# Designing a nanobody against an S-type pyocin domain-containing protein

Target, a bacterial S-type pyocin domain-containing protein: MPIPEEKDFRDYILIFSVSNIPAIYVYWSSRQVLDPDSVTGWEKAEKYYDKIRADPSDISTIAKNTGWKESHVARAKDHVFFREHQLGYGKGKGRFDADPEMVNAWERLKKGDFVKSDINLLKHEYFESRFERIFSTDYITAHEAAVKSGRDWKP

Starting nanobody, numbered sequentially along the chain: QVQLQESGGGLVQPGGSLRLSCAASGFQNPASFTSWVRQAPGEGREWVSSIYVIGSMIYYADSVKGRFTIARDNVKNTLYLLMDSLKSDDTAVYYCARMDGVEEDLDWYYWGQGTQVTVSS

Modelled complex:
Amino acid sequence: MPIPEEKDFRDYILIFSVSNIPAIYVYWSSRQVLDPDSVTGWEKAEKYYDKIRADPSDISTIAKNTGWKESHVARAKDHVFFREHQLGYGKGKGRFDADPEMVNAWERLKKGDFVKSDINLLKHEYFESRFERIFSTDYITAHEAAVKSGRDWKP
Amino acid sequence: QVQLQESGGGLVQPGGSLRLSCAASGFQNPASFTSWVRQAPGEGREWVSSIYVIGSMIYYADSVKGRFTIARDNVKNTLYLLMDSLKSDDTAVYYCARMDGVEEDLDWYYWGQGTQVTVSS
Repeated sequence: MPIPEEKDFRDYILIFSVSNIPAIYVYWSSRQVLDPDSVTGWEKAEKYYDKIRADPSDISTIAKNTGWKESHVARAKDHVFFREHQLGYGKGKGRFDADPEMVNAWERLKKGDFVKSDINLLKHEYFESRFERIFSTDYITAHEAAVKSGRDWKP
Repeated sequence: QVQLQESGGGLVQPGGSLRLSCAASGFQNPASFTSWVRQAPGEGREWVSSIYVIGSMIYYADSVKGRFTIARDNVKNTLYLLMDSLKSDDTAVYYCARMDGVEEDLDWYYWGQGTQVTVSS
């Protein structure tokens, strides 16, 4: 079965309530835990990263939902949420800044209602992790290699 | 048996040049990326340069841009590093490294044994 794109779920609010006409199920998908277009969404993102870091079951759940090896999901999780990177541009070493789009994608992967861009996230982050570690690059170099080799992530 | 064999290292004066080679043999899968990585005495590994085999894209560390050139001979399956304007800071063991690209299964990577480059007066 093809993996859907996010646009296939965009803003489905179908309200139908009329006497003497059969109701249809309103399919409403709240596909965001955090609002990436709001200050509040960005402020909450770090707390959600801490929740993800503390989750003992998400790796196996995501692997089951996606068909990925647990070890590959584990590398993506480590890369995004735990590892300190050489960040490039003179920024030194640090974890990635928390991003509400990342939280939303990770939650969809865990729930099993992921879209194609969520799989692209896994491809991107797994590749970056391998490239950085094998070749000892900074983050910027590994990121550019991921994008240029067709592993771009756009939420 | 898969093998990466580096050669071409040696002693050179500052401002000099060397060409390193890395011959790859025995590999059944195509490479995704091949790279030069170096390690100076008492230091961690430092990435030098990479080439994306399929897309012919080339990357360099800032410390070597304009002085080093990575190249690949697809017929000989050999990776090169042409080093010009060498400085004492370039003294290191230089390793050829390869990451095999079979879709999303990047578990296979390989290192050579290294070749010593020494830049001194």

All structures here, and all verdicts on whether a change strengthens, weakens or maintains binding, are computed rather than measured.

## 1. Arg98Phe

Q: Arg98, in the binder's CDR3, only grazes target Phe135. What does Arg98Phe do?

A: It ranks far worse and yields no reliable pose. So faint a contact does not explain this. The starting design remains the template, the best design so far, on which each variant is built.

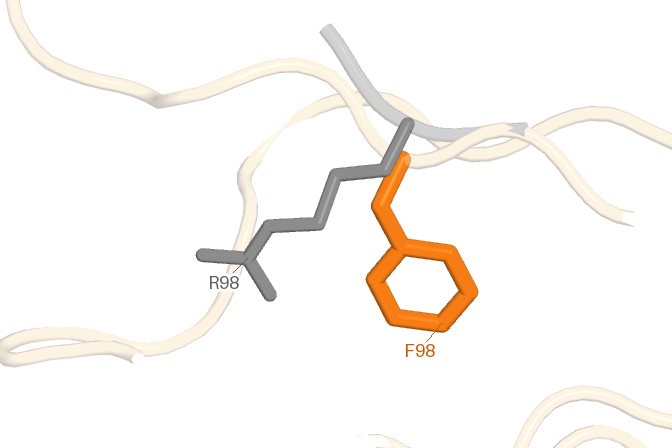
Arg98Phe overlaid on the template's pose, with the old side chain gray and the new orange; target residues, when drawn, are blue. Dashes in these pictures mark polar contacts in a single prediction; the text follows the consensus of the predictions, so the two can differ.

## 2. Met57Tyr

Q: Met57 in CDR2 rests against target Lys148. How does Met57Tyr fare?

A: It is predicted to be neutral, so the template stays. Tyrosine keeps the contact, suggesting that either large side chain can serve, and binder Glu104 now touches target Trp68.

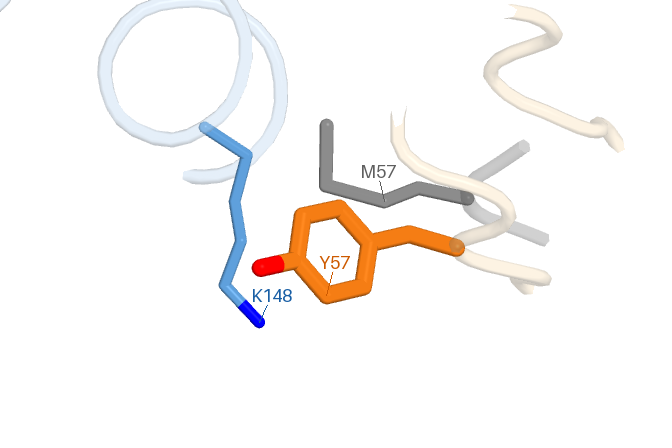
Met57Tyr beside target Lys148.

## 3. Met99Ile

Q: Met99 in CDR3 nestles among target Phe127, Arg130, Phe131, Ile134 and Phe135. What follows from Met99Ile?

A: A large predicted loss, with no dependable model of the complex. Isoleucine is also hydrophobic, but its shorter, branched shape probably fits this helical surface poorly.

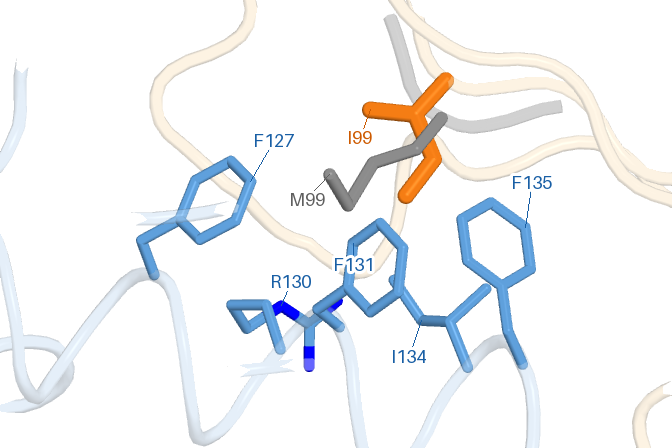
Met99Ile overlaid on the template's pose, near target Phe127, Phe131 and Phe135.

## 4. Tyr59Asn

Q: Tyr59 in CDR2 lies against target Glu144. What happens with Tyr59Asn?

A: The change is predicted to be tolerated, but is not adopted. Asparagine touches target Thr141 instead, while binder Trp47 gains target Ser136 and binder Met57 gains target Ala145. The ring seems dispensable.

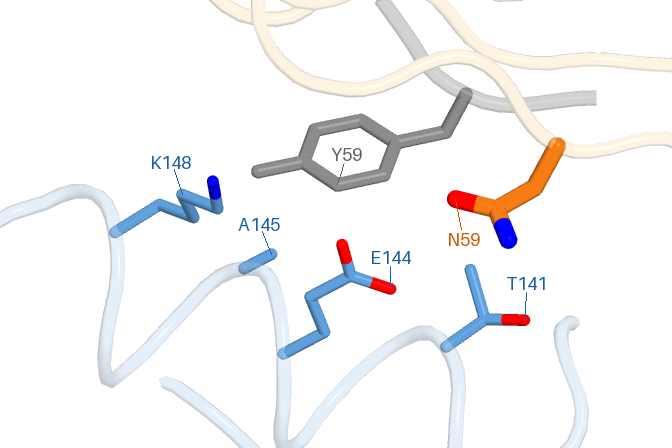
Tyr59Asn with target Thr141, Glu144, Ala145 and Lys148.

## 5. Tyr109Trp

Q: Tyr109 in CDR3 leans on target Ile134. How does Tyr109Trp compare?

A: It ranks far worse, and its placement is uncertain. The larger ring may not fit beside the target helix.

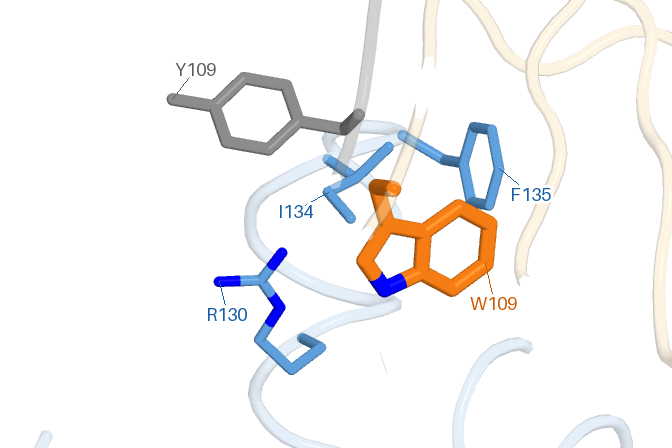
Tyr109Trp with target Arg130, Ile134 and Phe135.

## 6. Ala97Met

Q: Ala97 in CDR3 touches target Phe135. What comes of Ala97Met?

A: It is predicted to be strongly deleterious, and no convincing pose emerges. Several binder residues already surround that phenylalanine, so a longer side chain probably crowds it.

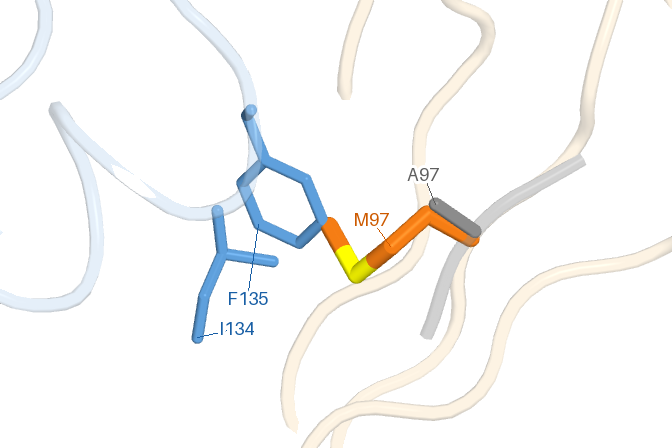
Ala97Met overlaid on the template's pose, near target Ile134 and Phe135.

## 7. Met99Gln

Q: Met99Gln returns to the CDR3 methionine amid the target's three phenylalanines. What does a polar side chain of similar length do?

A: This variant ranks far worse and cannot be placed reliably. Burying an amide among hydrophobic groups is probably costly, so both shape and chemistry appear to matter here.

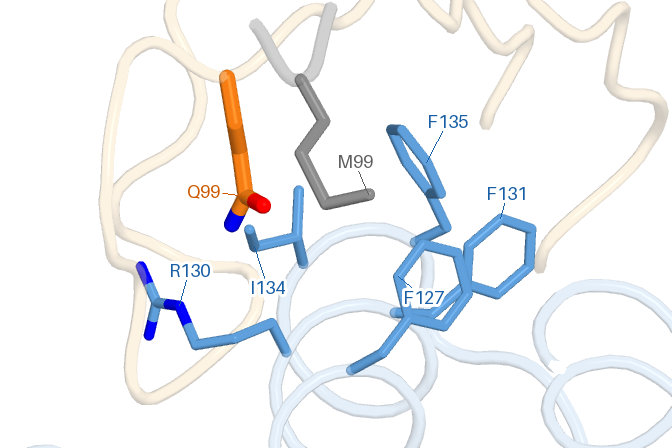
Met99Gln overlaid on the template's pose, near target Phe127, Phe131 and Phe135.

## 8. Met57Gly

Q: Met57Gly removes the CDR2 side chain that meets target Lys148. What is the effect?

A: The predicted loss is large, and the pose is unresolved. Since tyrosine is tolerated, this position may need bulk, or glycine may loosen the loop too much.

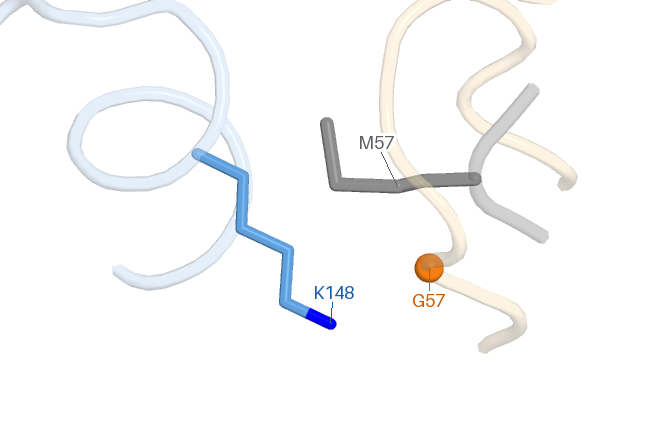
Met57Gly beside target Lys148.

## 9. Asp105Asn

Q: Asp105 in CDR3 forms a salt bridge with target Lys69 and touches target His72. How does Asp105Asn fare?

A: It is predicted to be severely damaging, leaving no trustworthy pose. Asparagine keeps roughly the same shape, which points to the negative charge as the important feature.

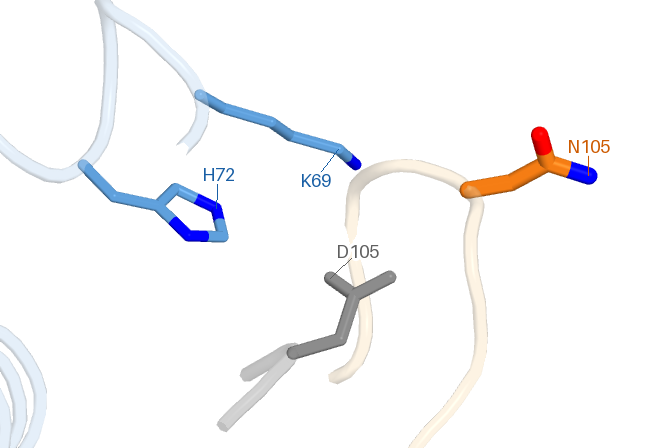
Asp105Asn overlaid on the template's pose, near target Lys69 and His72.

## 10. Gly101Phe

Q: Gly101 in CDR3 makes no consistent contact with the target. What does Gly101Phe do?

A: It is predicted to be beneficial, and this variant becomes the template. The ring lies against target Phe127 and Arg151, probably helping by reaching surface that glycine leaves unused.

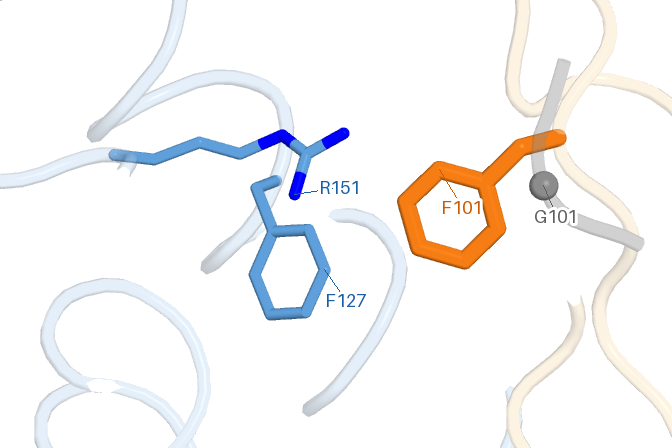
Gly101Phe with target Phe127 and Arg151.

## 11. Val102Glu

Q: Neighboring Val102 in CDR3 has no lasting target contact. How does Val102Glu compare with the new template?

A: It ranks worse. The glutamate finds no partner, and although binder Trp111 gains target Ile134, binder Tyr59 loses target Ala145. Binder Phe101 and Glu104 both lose target Arg151, suggesting an unfavorable shift in the loop.

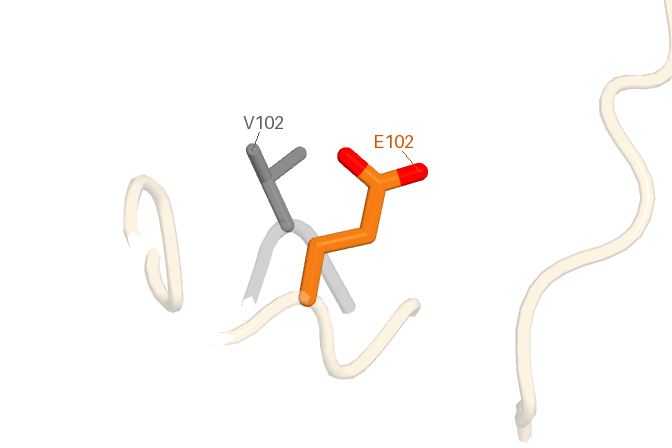
Val102Glu in the binder.

## 12. Glu103Thr

Q: Glu103 in CDR3 also lacks a regular partner on the target. What about Glu103Thr?

A: A large predicted loss follows, with no reliable pose. The contacts offer no explanation.

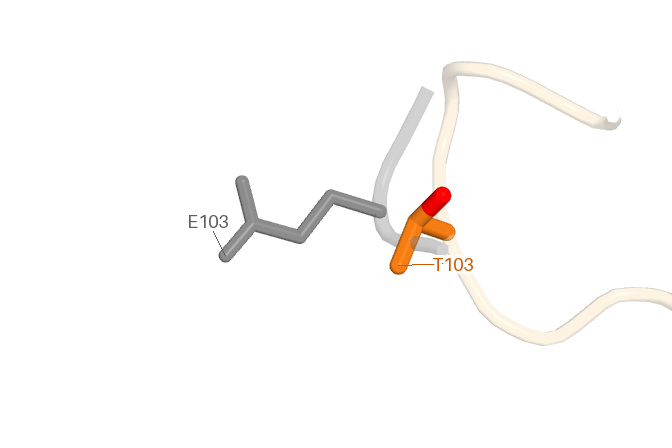
Glu103Thr in the binder.

## 13. Gln28Thr

Q: Gln28 in CDR1 does not consistently touch the target. What results from Gln28Thr?

A: The variant ranks far worse, though threonine does not engage the target either. Binder Phe101 gains target Ser149, but binder Tyr59, Glu104 and Asp105 lose their respective contacts with target Ala145, Arg151 and His72. The effect is presumably indirect.

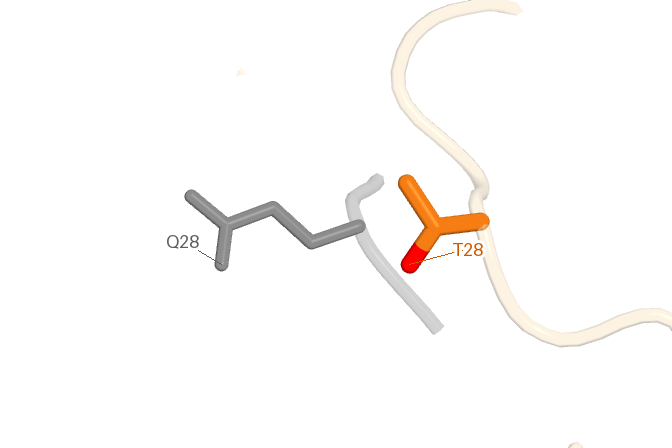
Gln28Thr in the binder.

## 14. Asp100Asn

Q: Asp100 in CDR3 has no persistent target contact. How does Asp100Asn fare?

A: It is predicted to be highly deleterious, and the pose becomes uncertain. Interface contacts do not explain this, though the charge might help shape the loop.

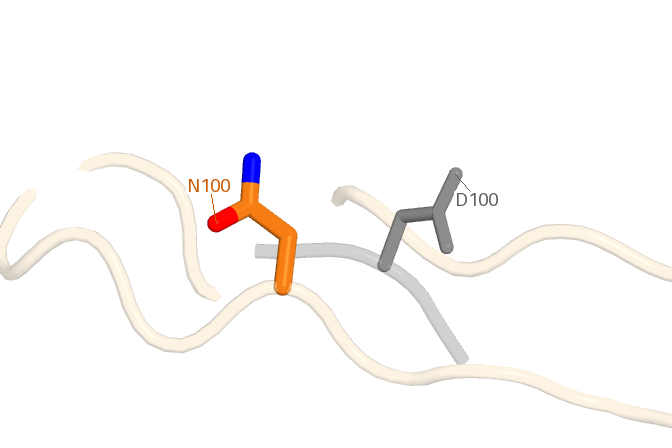
Asp100Asn in the binder.

## 15. Met99Ile

Q: Binder Met99 still touches target Phe127, Arg130, Phe131, Ile134 and Phe135. What does Met99Ile do now that the template carries Phe101?

A: It ranks worse, although this time a pose can be read. Isoleucine no longer reaches target Phe127 or Arg130, supporting the idea that length matters. Binder Tyr59 also loses target Ala145, and binder Asp107 loses its hydrogen bond to target His72.

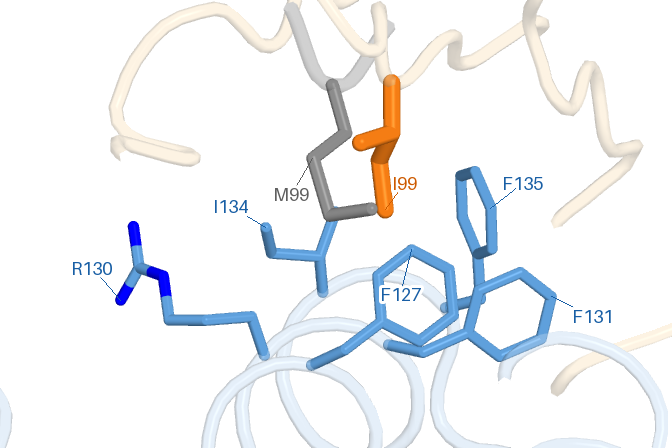
Met99Ile with target Phe127, Arg130, Phe131, Ile134 and Phe135.

## 16. Leu106Glu

Q: Leu106 in CDR3 sits against target Tyr126, Phe127 and Arg130, with backbone hydrogen bonds to the tyrosine and arginine. What happens with Leu106Glu?

A: The change is predicted to be very damaging, with no credible pose. Glutamate could offer the same backbone bonds, so the likely problem is a charge where hydrophobic packing is needed.

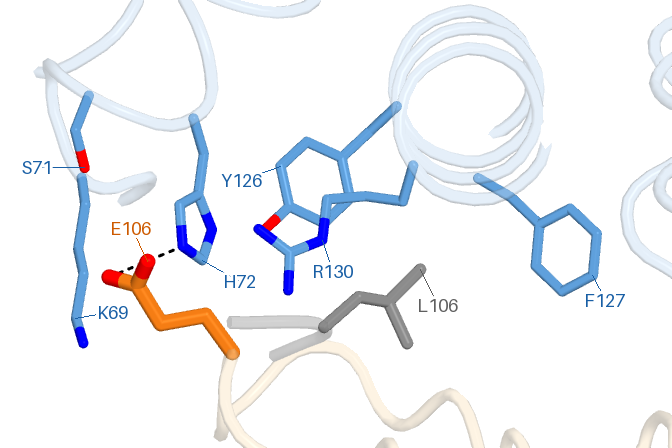
Leu106Glu with nearby target residues, including Tyr126, Phe127 and Arg130.

## 17. Ser35Arg

Q: Ser35 in CDR1 borders target Phe135. How does Ser35Arg compare?

A: It ranks far worse, and no clear binding mode emerges. Long, charged arginine probably cannot fit the pocket around that ring.

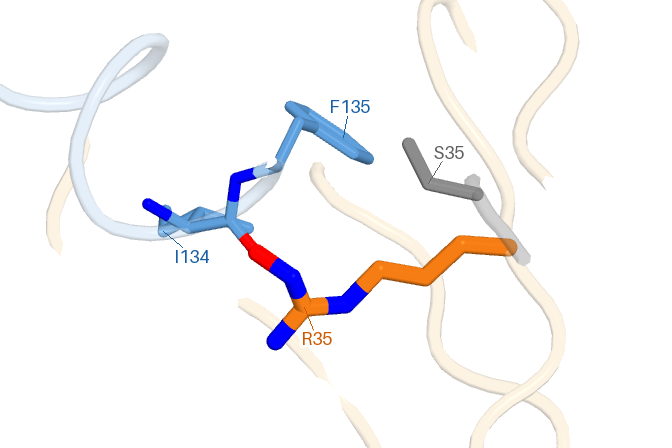
Ser35Arg with target Ile134 and Phe135.

## 18. Phe101Asp

Q: Phe101 in CDR3 lies against target Phe127 and Arg151. What does Phe101Asp do?

A: It brings a large predicted gain, and this variant becomes the template. Asp101 forms a salt bridge with target Arg151, while binder Glu104 switches its bridge from that arginine to target Lys123. Binder Phe33 loses target Ala145. Both replacements for glycine reach the arginine, but pairing the charges appears to be worth more than packing a ring there.

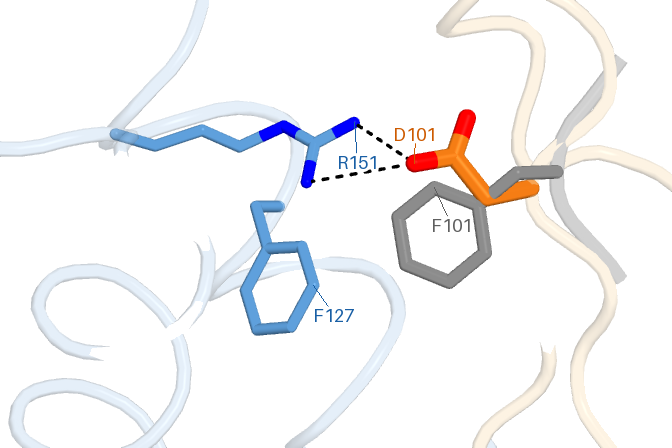
Phe101Asp with target Phe127 and Arg151.

## What this target wants from a binder

The best design ranks far better than the start and differs from it only by Gly101Asp: QVQLQESGGGLVQPGGSLRLSCAASGFQNPASFTSWVRQAPGEGREWVSSIYVIGSMIYYADSVKGRFTIARDNVKNTLYLLMDSLKSDDTAVYYCARMDDVEEDLDWYYWGQGTQVTVSS

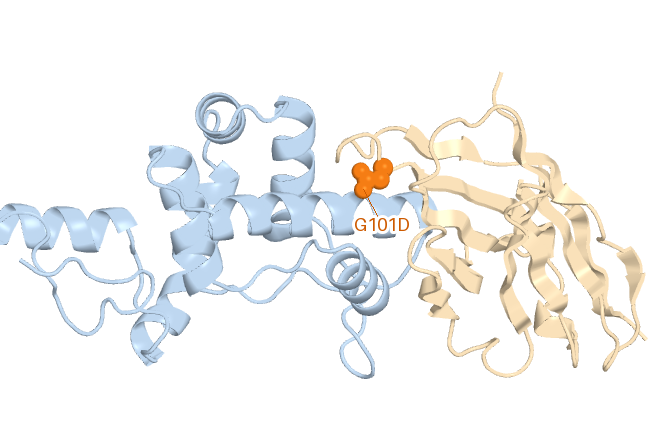
The final complex, with the target pale blue, the binder pale orange and the Gly101Asp side chain as orange spheres.

The predictions favor a snug, largely hydrophobic center. Binder Phe33, Ser35, Val37, Trp47, Ala97 and Met99 surround target Phe135, while binder Leu106 and Tyr109 cover more of the same helix. Among the residues tried, the preference is for small side chains at 35 and 97, flexible methionine at 99, leucine at 106 and tyrosine at 109.

Around that center, they favor acidic CDR3 residues. Binder Asp101, Glu104 and Asp105 pair with target Arg151, Lys123 and Lys69, respectively, and binder Asp107 hydrogen bonds to target His72 and Tyr126. CDR2 allows some latitude, accepting methionine or tyrosine at 57 and tyrosine or asparagine at 59.

The predictions argue against crowding the center, making it more polar, neutralizing binder Asp105 or putting glycine at 57. They also favor keeping binder Gln28, Arg98, Asp100, Val102 and Glu103, where each change tried ranks worse or far worse despite little or no direct contact with the target.